User: The target is a MATH domain-containing protein from Panagrolaimus, possibly just one domain of it.

Target sequence: MSYFANQEMVAIHNWSFENFSPASHLNRHYLQSTDIKTWFINDGIKWGVKLFPNGSSPKDAGFVTLQIDYNGPLKVNARFAFDVFANVNGKEEKVTVETESETYTFSPEIQVLQISRFISHNALVKYGLLIDGYFKMVTKVIYTYDNDLFGTQTAIGAK

Starting minibinder, 63 residues: MLTIEVDQDDPPAVETAGLLMRVAHAAKRSGGRDREALERRAEGLIDYLERNFPRVRIRKELQ

Here is the predicted structure of the unmutated complex.
């Protein structure tokens, strides 16, 4: 018996996006984090983010779209948590957008997840989600290398 | 269950956590002496991470 039967990585990264102005950005235009390197996991897996301040398609104009990019040789199952930062009385305060998403499968063939309506422009303004013109976000990527132990189970007599 | 939580702003911790993840995964797919050796290596990596990287979180849950 071993705790090595299943393993899970939780990768945490802080993102900061300069010159964030959703009202002035063209639809389909995106920003990458000012950090040049995306997440590095020493197993050939990389995670990245792109923000579309005014959506990645016409139907999502008026929303910030978040795109998660995967680059790796393996099939993984991942779920996400997101926090952003609000200006509350001149102070930076963390605001939870998502505590734990659904689980998504990524692979060399399935590299992109878009959350098309991540945050509305109305919410950005109403809740003050820019810090000195920066959009700041913390991501957690919770992932495993294989998914045969989660969501695949036959009925057995030992219930 | 082995859960490894690492801040991506710490590249040496990220590299070591990635290696631990792969060693633990290989142990899962191995048996006998090979599995035991890989589990010992994984334990060594856990000890190294906990000793050298105080912001890394490792949770071990027996099943």
């Amino acid at each position: 018996m071993s705790y090595f039967a299943n393993q899970e990585m939780v990768a945490i990264h802080n993102w900061s996006f300069e010159n964030f102005s959703p009202a002035s950005h063209l639809n389909r235009h995106y920003l990458q984090s000012t950090d040049i390197k995306t997440w590095f996991i020493n197993d050939g897996i990389k995670w990245g983010v792109k923000l579309f301040p005014n959506g990645s398609s016409p139907k999502d104009a008026g929303f910030v779209t978040l795109q998660i990019d995967y680059n790796g040789p393996l099939k993984v199952n991942a779920r996400f948590a997101f926090d952003v930062f609000a200006n509350v009385n001149g102070k930076e305060e963390k605001v939870t957008v998502e505590t734990e998403s659904e689980t998504y499968t990524f692979s060399p063939e399935i590299q992109v997840l878009q959350i098309s309506r991540f945050i509305s422009h109305n919410a950005l303004v109403k809740y003050g989600l820019l810090i000195d013109g920066y959009f700041k976000m913390v991501t957690k990527v919770i992932y495993t290398y294989d998914n045969d132990l989660f969501g695949t189970q036959t009925a057995i007599g030992a219930k | 269950m082995l859960t490894i939580e690492v801040d991506q702003d710490d590249p040496p911790a990220v590299e070591t956590a990635g290696l631990l993840m792969r060693v633990a995964h290989a142990a899962k797919r191995s048996g006998g002496r090979d599995r035991e050796a890989l589990e010992r290596r994984a334990e060594g990596l856990i000890d190294y991470l906990e000793r050298n990287f105080p912001r890394v979180r490792i949770r071990k849950e027996l099943q």

Where does the binder sit?

Reply: Its first strand pairs with the target's N-terminal strand, around E8 to I12. Its helices face target Y3, F4 and the region near Y145. Every structure and binding effect described here is a computed prediction, not a measurement.

User: Swaps always refer to the binder. What about I4->V with D7->Y? In the first strand, I4 pairs with target E8 and V10 and touches M9, while D7 grazes target I12.

Reply: The pair is predicted to be helpful, making this the current lead. V4 keeps the same contacts and Y7 rests against target I12. The ring may cover that nonpolar side chain better than aspartate does, though neither swap appears alone.

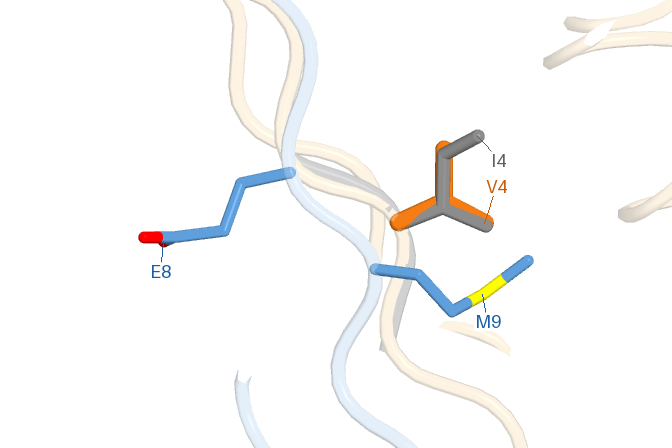
I4->V beside target E8 and M9, with the old side chain gray, the new one orange and target residues blue. Here and below, any dashes link polar atoms that lie close in one sampled model; some don't hold up in repeat predictions, and the text doesn't count them.

User: And V6->L with Y7->R? V6 makes backbone hydrogen bonds to target V10 and I12, and Y7 lies on I12.

Reply: This variant is predicted to be very harmful. L6 keeps the pairing and reaches target M9, but R7 hardly meets I12 and binder Q8 stops packing there. Poorer coverage of target I12 may be the cost.

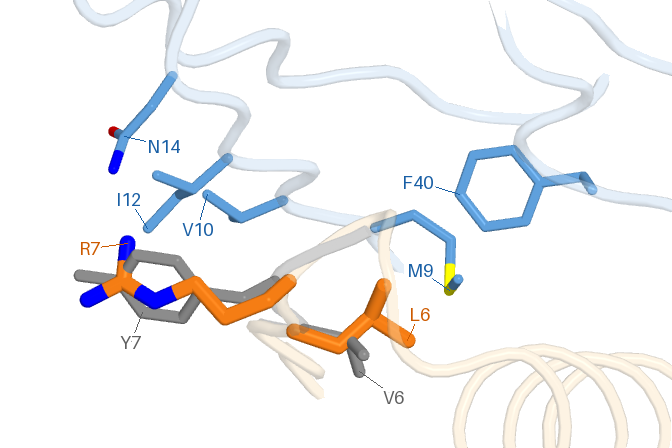
V6->L and Y7->R with target M9, V10, I12, N14 and F40.

User: Suppose V6->L comes with M21->A? In the first helix, M21 spans target Q7, E8, M9 and Y145.

Reply: That is also predicted to be very harmful. L6 stays paired. A21 touches target Y145 and bonds to Q7 through its backbone, but loses E8 and M9. Alanine probably underfills the space, although leucine may share the blame.

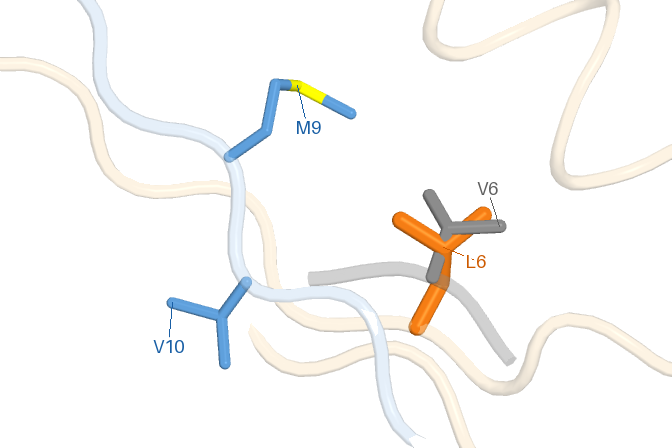
V6->L near target M9 and V10.

User: What of V6->M with R22->P? Helical R22 forms a salt bridge with target D43.

Reply: The combination is predicted to be harmful. M6 stays paired, P22 has no stable contact, and binder Q8 again stops packing on target I12. Proline may strain the helix, and position 6 may suit the compact, strand-favoring valine.

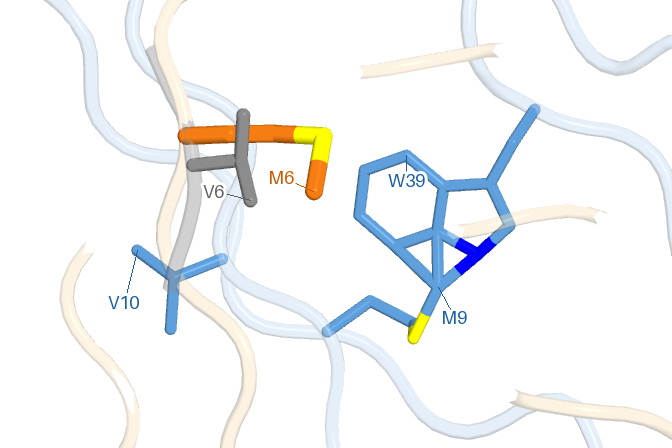
V6->M near target M9, V10 and W39.

User: How about M1->V, V4->R and A24->K? M1 meets target Y3, N6 and Q7, V4 pairs with the target strand beside M9, and A24 touches target Q7.

Reply: Together they are predicted to be very harmful, and no reliable binding arrangement emerges. Long, charged side chains may crowd sites that held small ones, but no new contacts can confirm this.

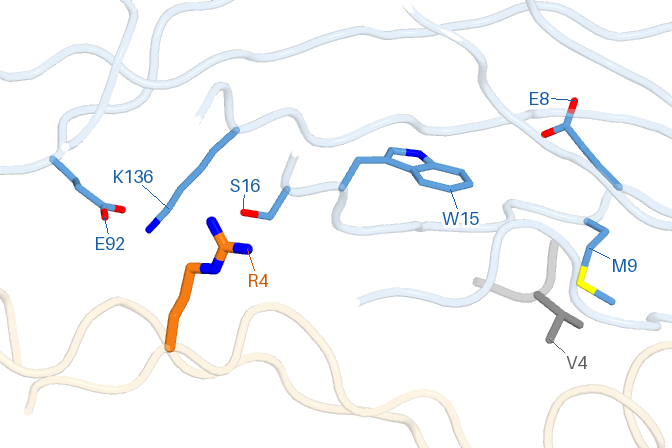
V4->R overlaid on the current lead's pose, near target E8 and M9.

User: And D9->E with A42->N? Loop residue D9 brushes target N14, and A42, in the second helix, touches target F4.

Reply: These are predicted to be harmful. Yet E9 touches target H13 and hydrogen-bonds to N14, while N42 still meets F4. The contacts leave this unexplained, though asparagine favors helices less than alanine does.

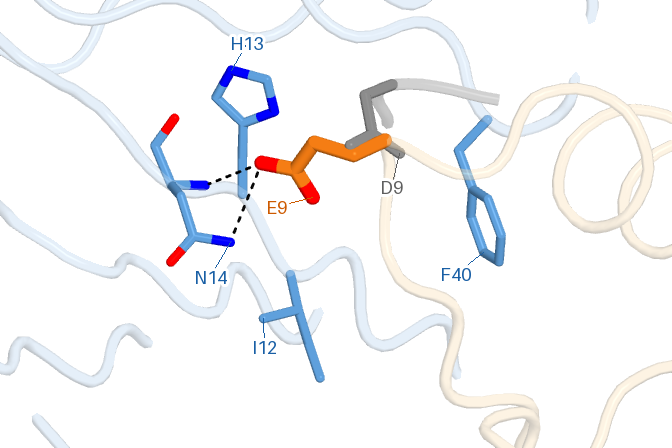
D9->E with target I12, H13, N14 and F40.

User: What if D9->N accompanies A17->D? Helical A17 only skims target M9.

Reply: The variant is predicted to be very harmful, with no dependable placement on the target. Burying a charge beside the nonpolar target M9 is a plausible cause.

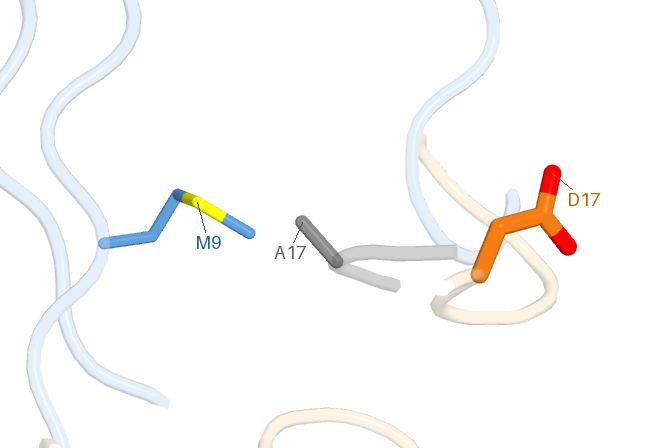
A17->D superimposed on the current lead's pose, beside target M9.

User: Near the binder's C-terminus, K60 and L62 both lean on target Y3. What do K60->R and L62->P do?

Reply: They are predicted to be harmful. R60 still reaches target Y3, but P62 makes no lasting contact, suggesting that leucine's coverage of the ring matters.

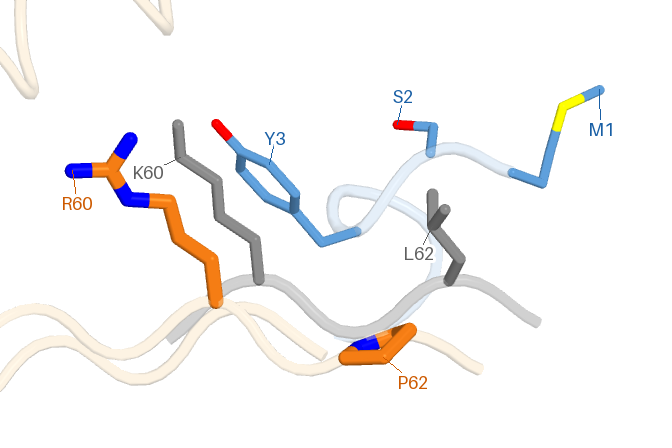
K60->R and L62->P with target M1, S2 and Y3.

User: Consider H25->Q with E43->W. In the helices, H25 grazes target Q7, while E43 hydrogen-bonds to target Y3 and touches Y3 and F4.

Reply: This pair is predicted to be helpful and joins the current lead. Q25 hydrogen-bonds to the backbone of target Y145, W43 lies against target Y3 and F4, and binder Q63 gains bonds to target S2 and N6. Tryptophan's broad ring plausibly suits the aromatic patch, but glutamine may contribute too.

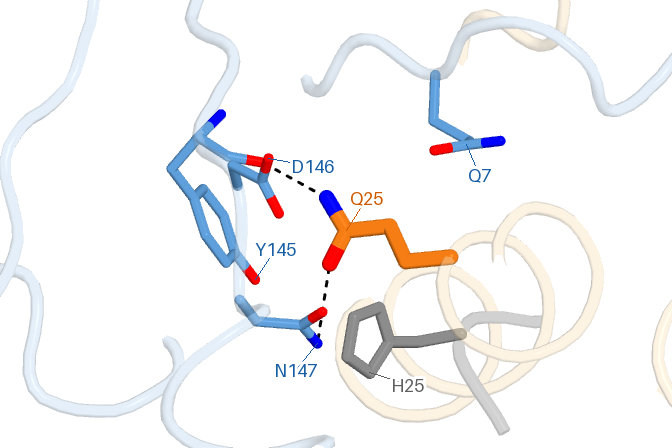
H25->Q with target Q7, Y145, D146 and N147.

User: And T3->I, M21->I and E39->D? T3 touches target E8, M21 spans target Q7 to M9 plus Y145, and E39 touches target F4.

Reply: The trio is predicted to be very harmful. I3 and D39 make only glancing contacts, and I21 retains just target Q7. As with alanine, position 21 seems to miss methionine's reach, though all three sites lose packing.

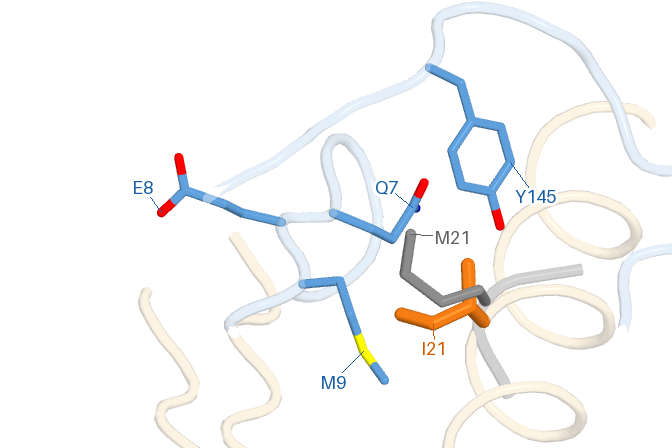
M21->I with target Q7, E8, M9 and Y145.

User: What about A26->I with E39->Q? Helical A26 has no regular partner, and E39 rests on target F4.

Reply: This is predicted to be harmless, ranking about level, and the current lead stays. I26 reaches target F150 and Q39 keeps F4, so the charge at 39 appears dispensable.

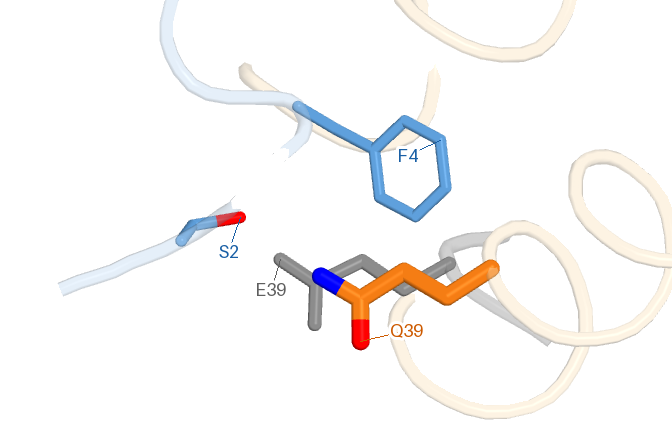
E39->Q near target S2 and F4.

User: And L2->F with E39->I? L2 makes backbone bonds to target Y3, N6 and E8 and, like E39, touches target F4.

Reply: The swaps are predicted to be harmful. Both keep their contacts and F2 adds target Q7, but binder Q25 and Q63 lose their bonds to target Y145 and N6. The bulkier ring may shift the fit.

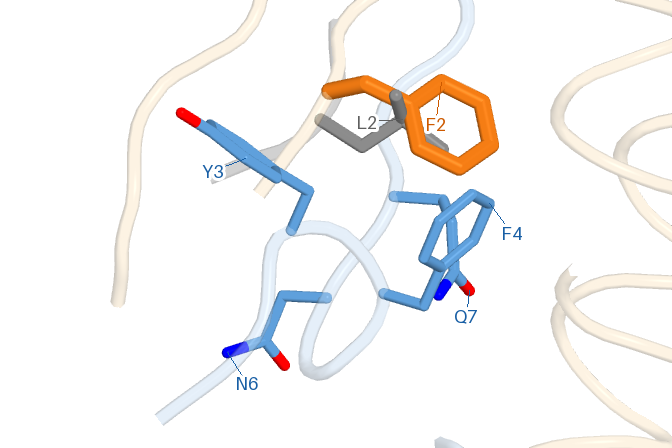
L2->F with target Y3, F4, N6 and Q7.

User: How do V6->A, A17->Y and K28->G fare? V6 pairs with the target strand, A17 touches target M9, and K28 touches target A5.

Reply: They are predicted to be very harmful, leaving no trustworthy docked structure. Tyrosine may overfill position 17, while alanine and glycine could weaken the strand and helix.

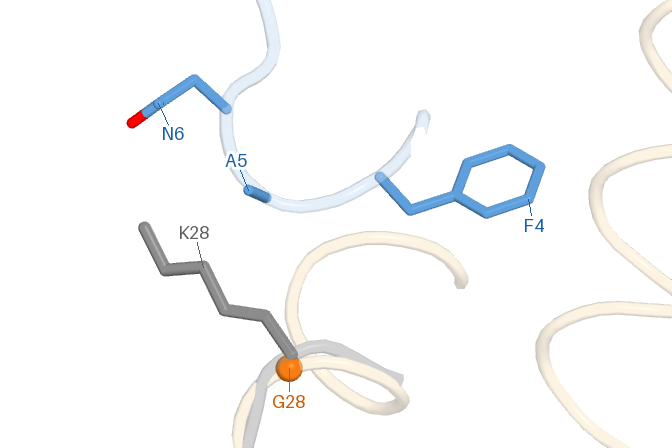
K28->G laid over the current lead's pose, near target F4, A5 and N6.

User: And Y7->L with L62->I? Y7 covers target I12, and L62 sits against target M1, S2 and Y3.

Reply: Though chemically modest, this variant is predicted to be very harmful. L7 still meets target I12, but I62 scarcely reaches Y3, and binder Q25 loses its bond to target Y145. Shape may matter at 62, as may a ring at 7.

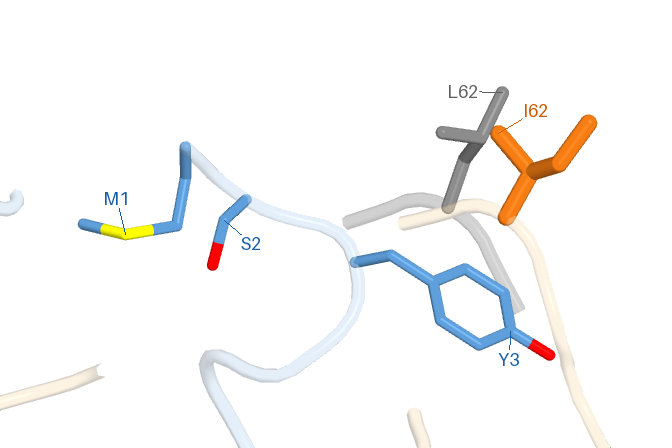
L62->I with target M1, S2 and Y3.

User: What about M1->K, Y7->H and R22->M? M1 meets target Y3, N6 and Q7, Y7 covers target I12, and R22 forms a salt bridge with target D43.

Reply: The set is predicted to be helpful and becomes the current lead. K1 forms a salt bridge with target E8, H7 keeps target I12 and hydrogen-bonds to N14, and M22 nestles against target F40 and F150. Each suits its neighbors chemically, so the credit may be shared.

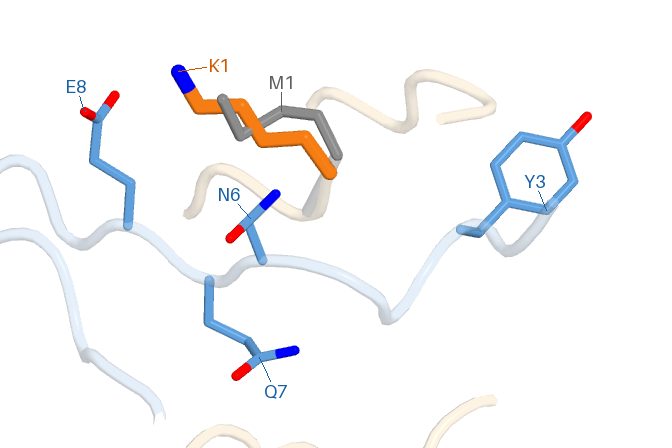
M1->K with target Y3, N6, Q7 and E8.

User: And E5->Q, E15->N and M22->I? E5 touches target V10, E15 target I41, and M22 target F40 and F150.

Reply: These are predicted to be very harmful. Q5 adds target I12, and N15 touches target F40 and bonds to I41's backbone. However, I22 trades both phenylalanines for target Y145, and binder H7 loses its bond to target N14. Those losses may outweigh the gains.

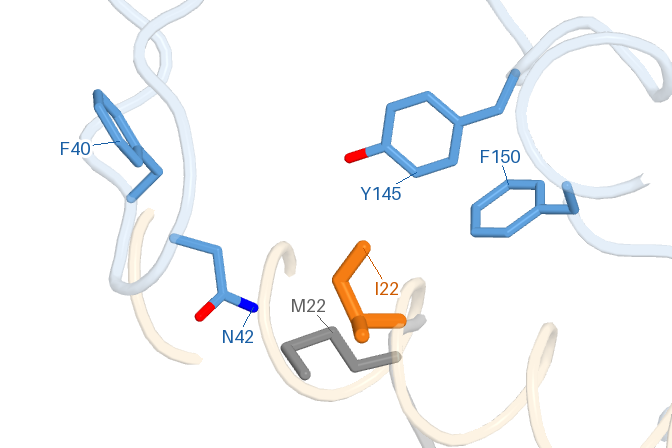
M22->I with target F40, N42, Y145 and F150.

User: What of E15->F, W43->E and L45->I? E15 touches target I41, W43 covers target Y3 and F4, and helical L45 has no consistent target contact.

Reply: The variant is predicted to be harmful. F15 meets target F40, I45 stays uninvolved, and E43 keeps only target F4. Uncovering target Y3 may contribute, as may binder M22 slipping off F40.

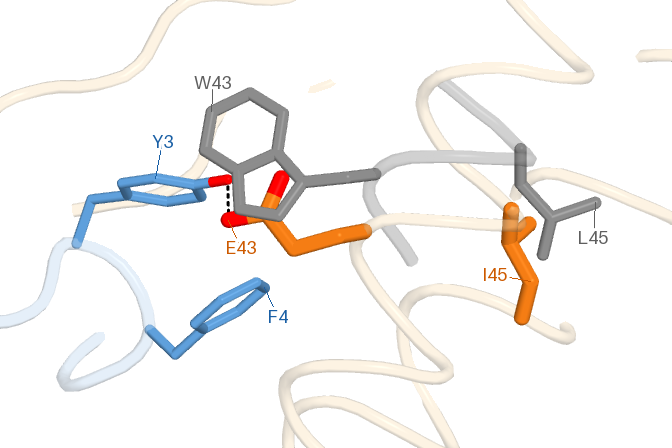
W43->E and L45->I with target Y3 and F4.

User: Suppose W43->E comes with K1->M and P12->A? K1 forms a salt bridge with target E8, while P12, in the first helix, has no stable partner.

Reply: This too is predicted to be harmful. M1 loses the bridge, A12 adds no contact, and E43 hydrogen-bonds to target Y3 without packing on it. That fits a preference for tryptophan at 43, without isolating it.

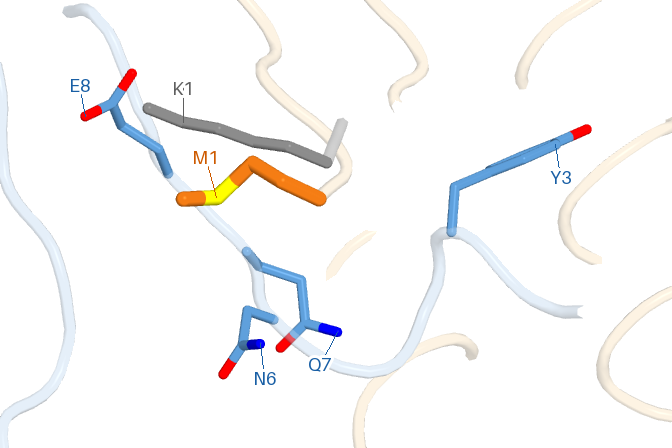
K1->M beside target Y3, N6, Q7 and E8.

User: And K1->M with M22->R? K1 engages target E8, and M22 target F40 and F150.

Reply: Reverting both is predicted to be harmful. R22 regains its salt bridge with target D43, but the E8 bridge and phenylalanine packing disappear, as does binder H7's bond to target N14. K1, M22 or both therefore seem to matter.

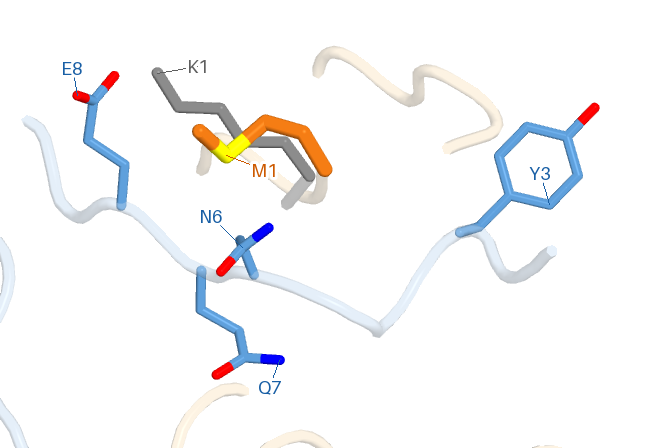
K1->M with target Y3, N6, Q7 and E8.

User: Which design is best overall?

Reply: The one carrying M1->K, I4->V, D7->H, R22->M, H25->Q and E43->W. It is predicted to bind far better than the start, with a confidently modelled interface.

Final sequence: KLTVEVHQDDPPAVETAGLLMMVAQAAKRSGGRDREALERRAWGLIDYLERNFPRVRIRKELQ

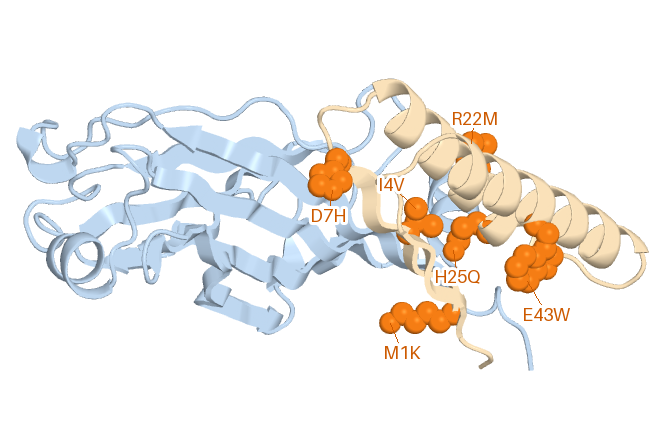
The final complex, with the target pale blue, the binder pale orange and side chains that differ from the start as orange spheres.

User: What does this target want from a binder?

Reply: The predictions favor a strand whose positions 1, 2, 4, 6 and 8 hydrogen-bond along the target's backbone. They favor valines at 4 and 6, lysine at 1 facing target E8, and a ring at 7 over target I12, with histidine also reaching N14.

In the first helix, they favor flexible methionines at 21, against target Q7 and Y145, and at 22, against target F40 and F150, plus a hydrogen-bonding glutamine at 25. Target Y3 and F4 appear to want nonpolar cover from binder L2, W43 and L62.

They disfavor replacing V6, charge or bulk at 17, alanine or isoleucine at 21, and proline or isoleucine at 22 or 62. Because the swaps always come in groups, each single-position preference remains an inference.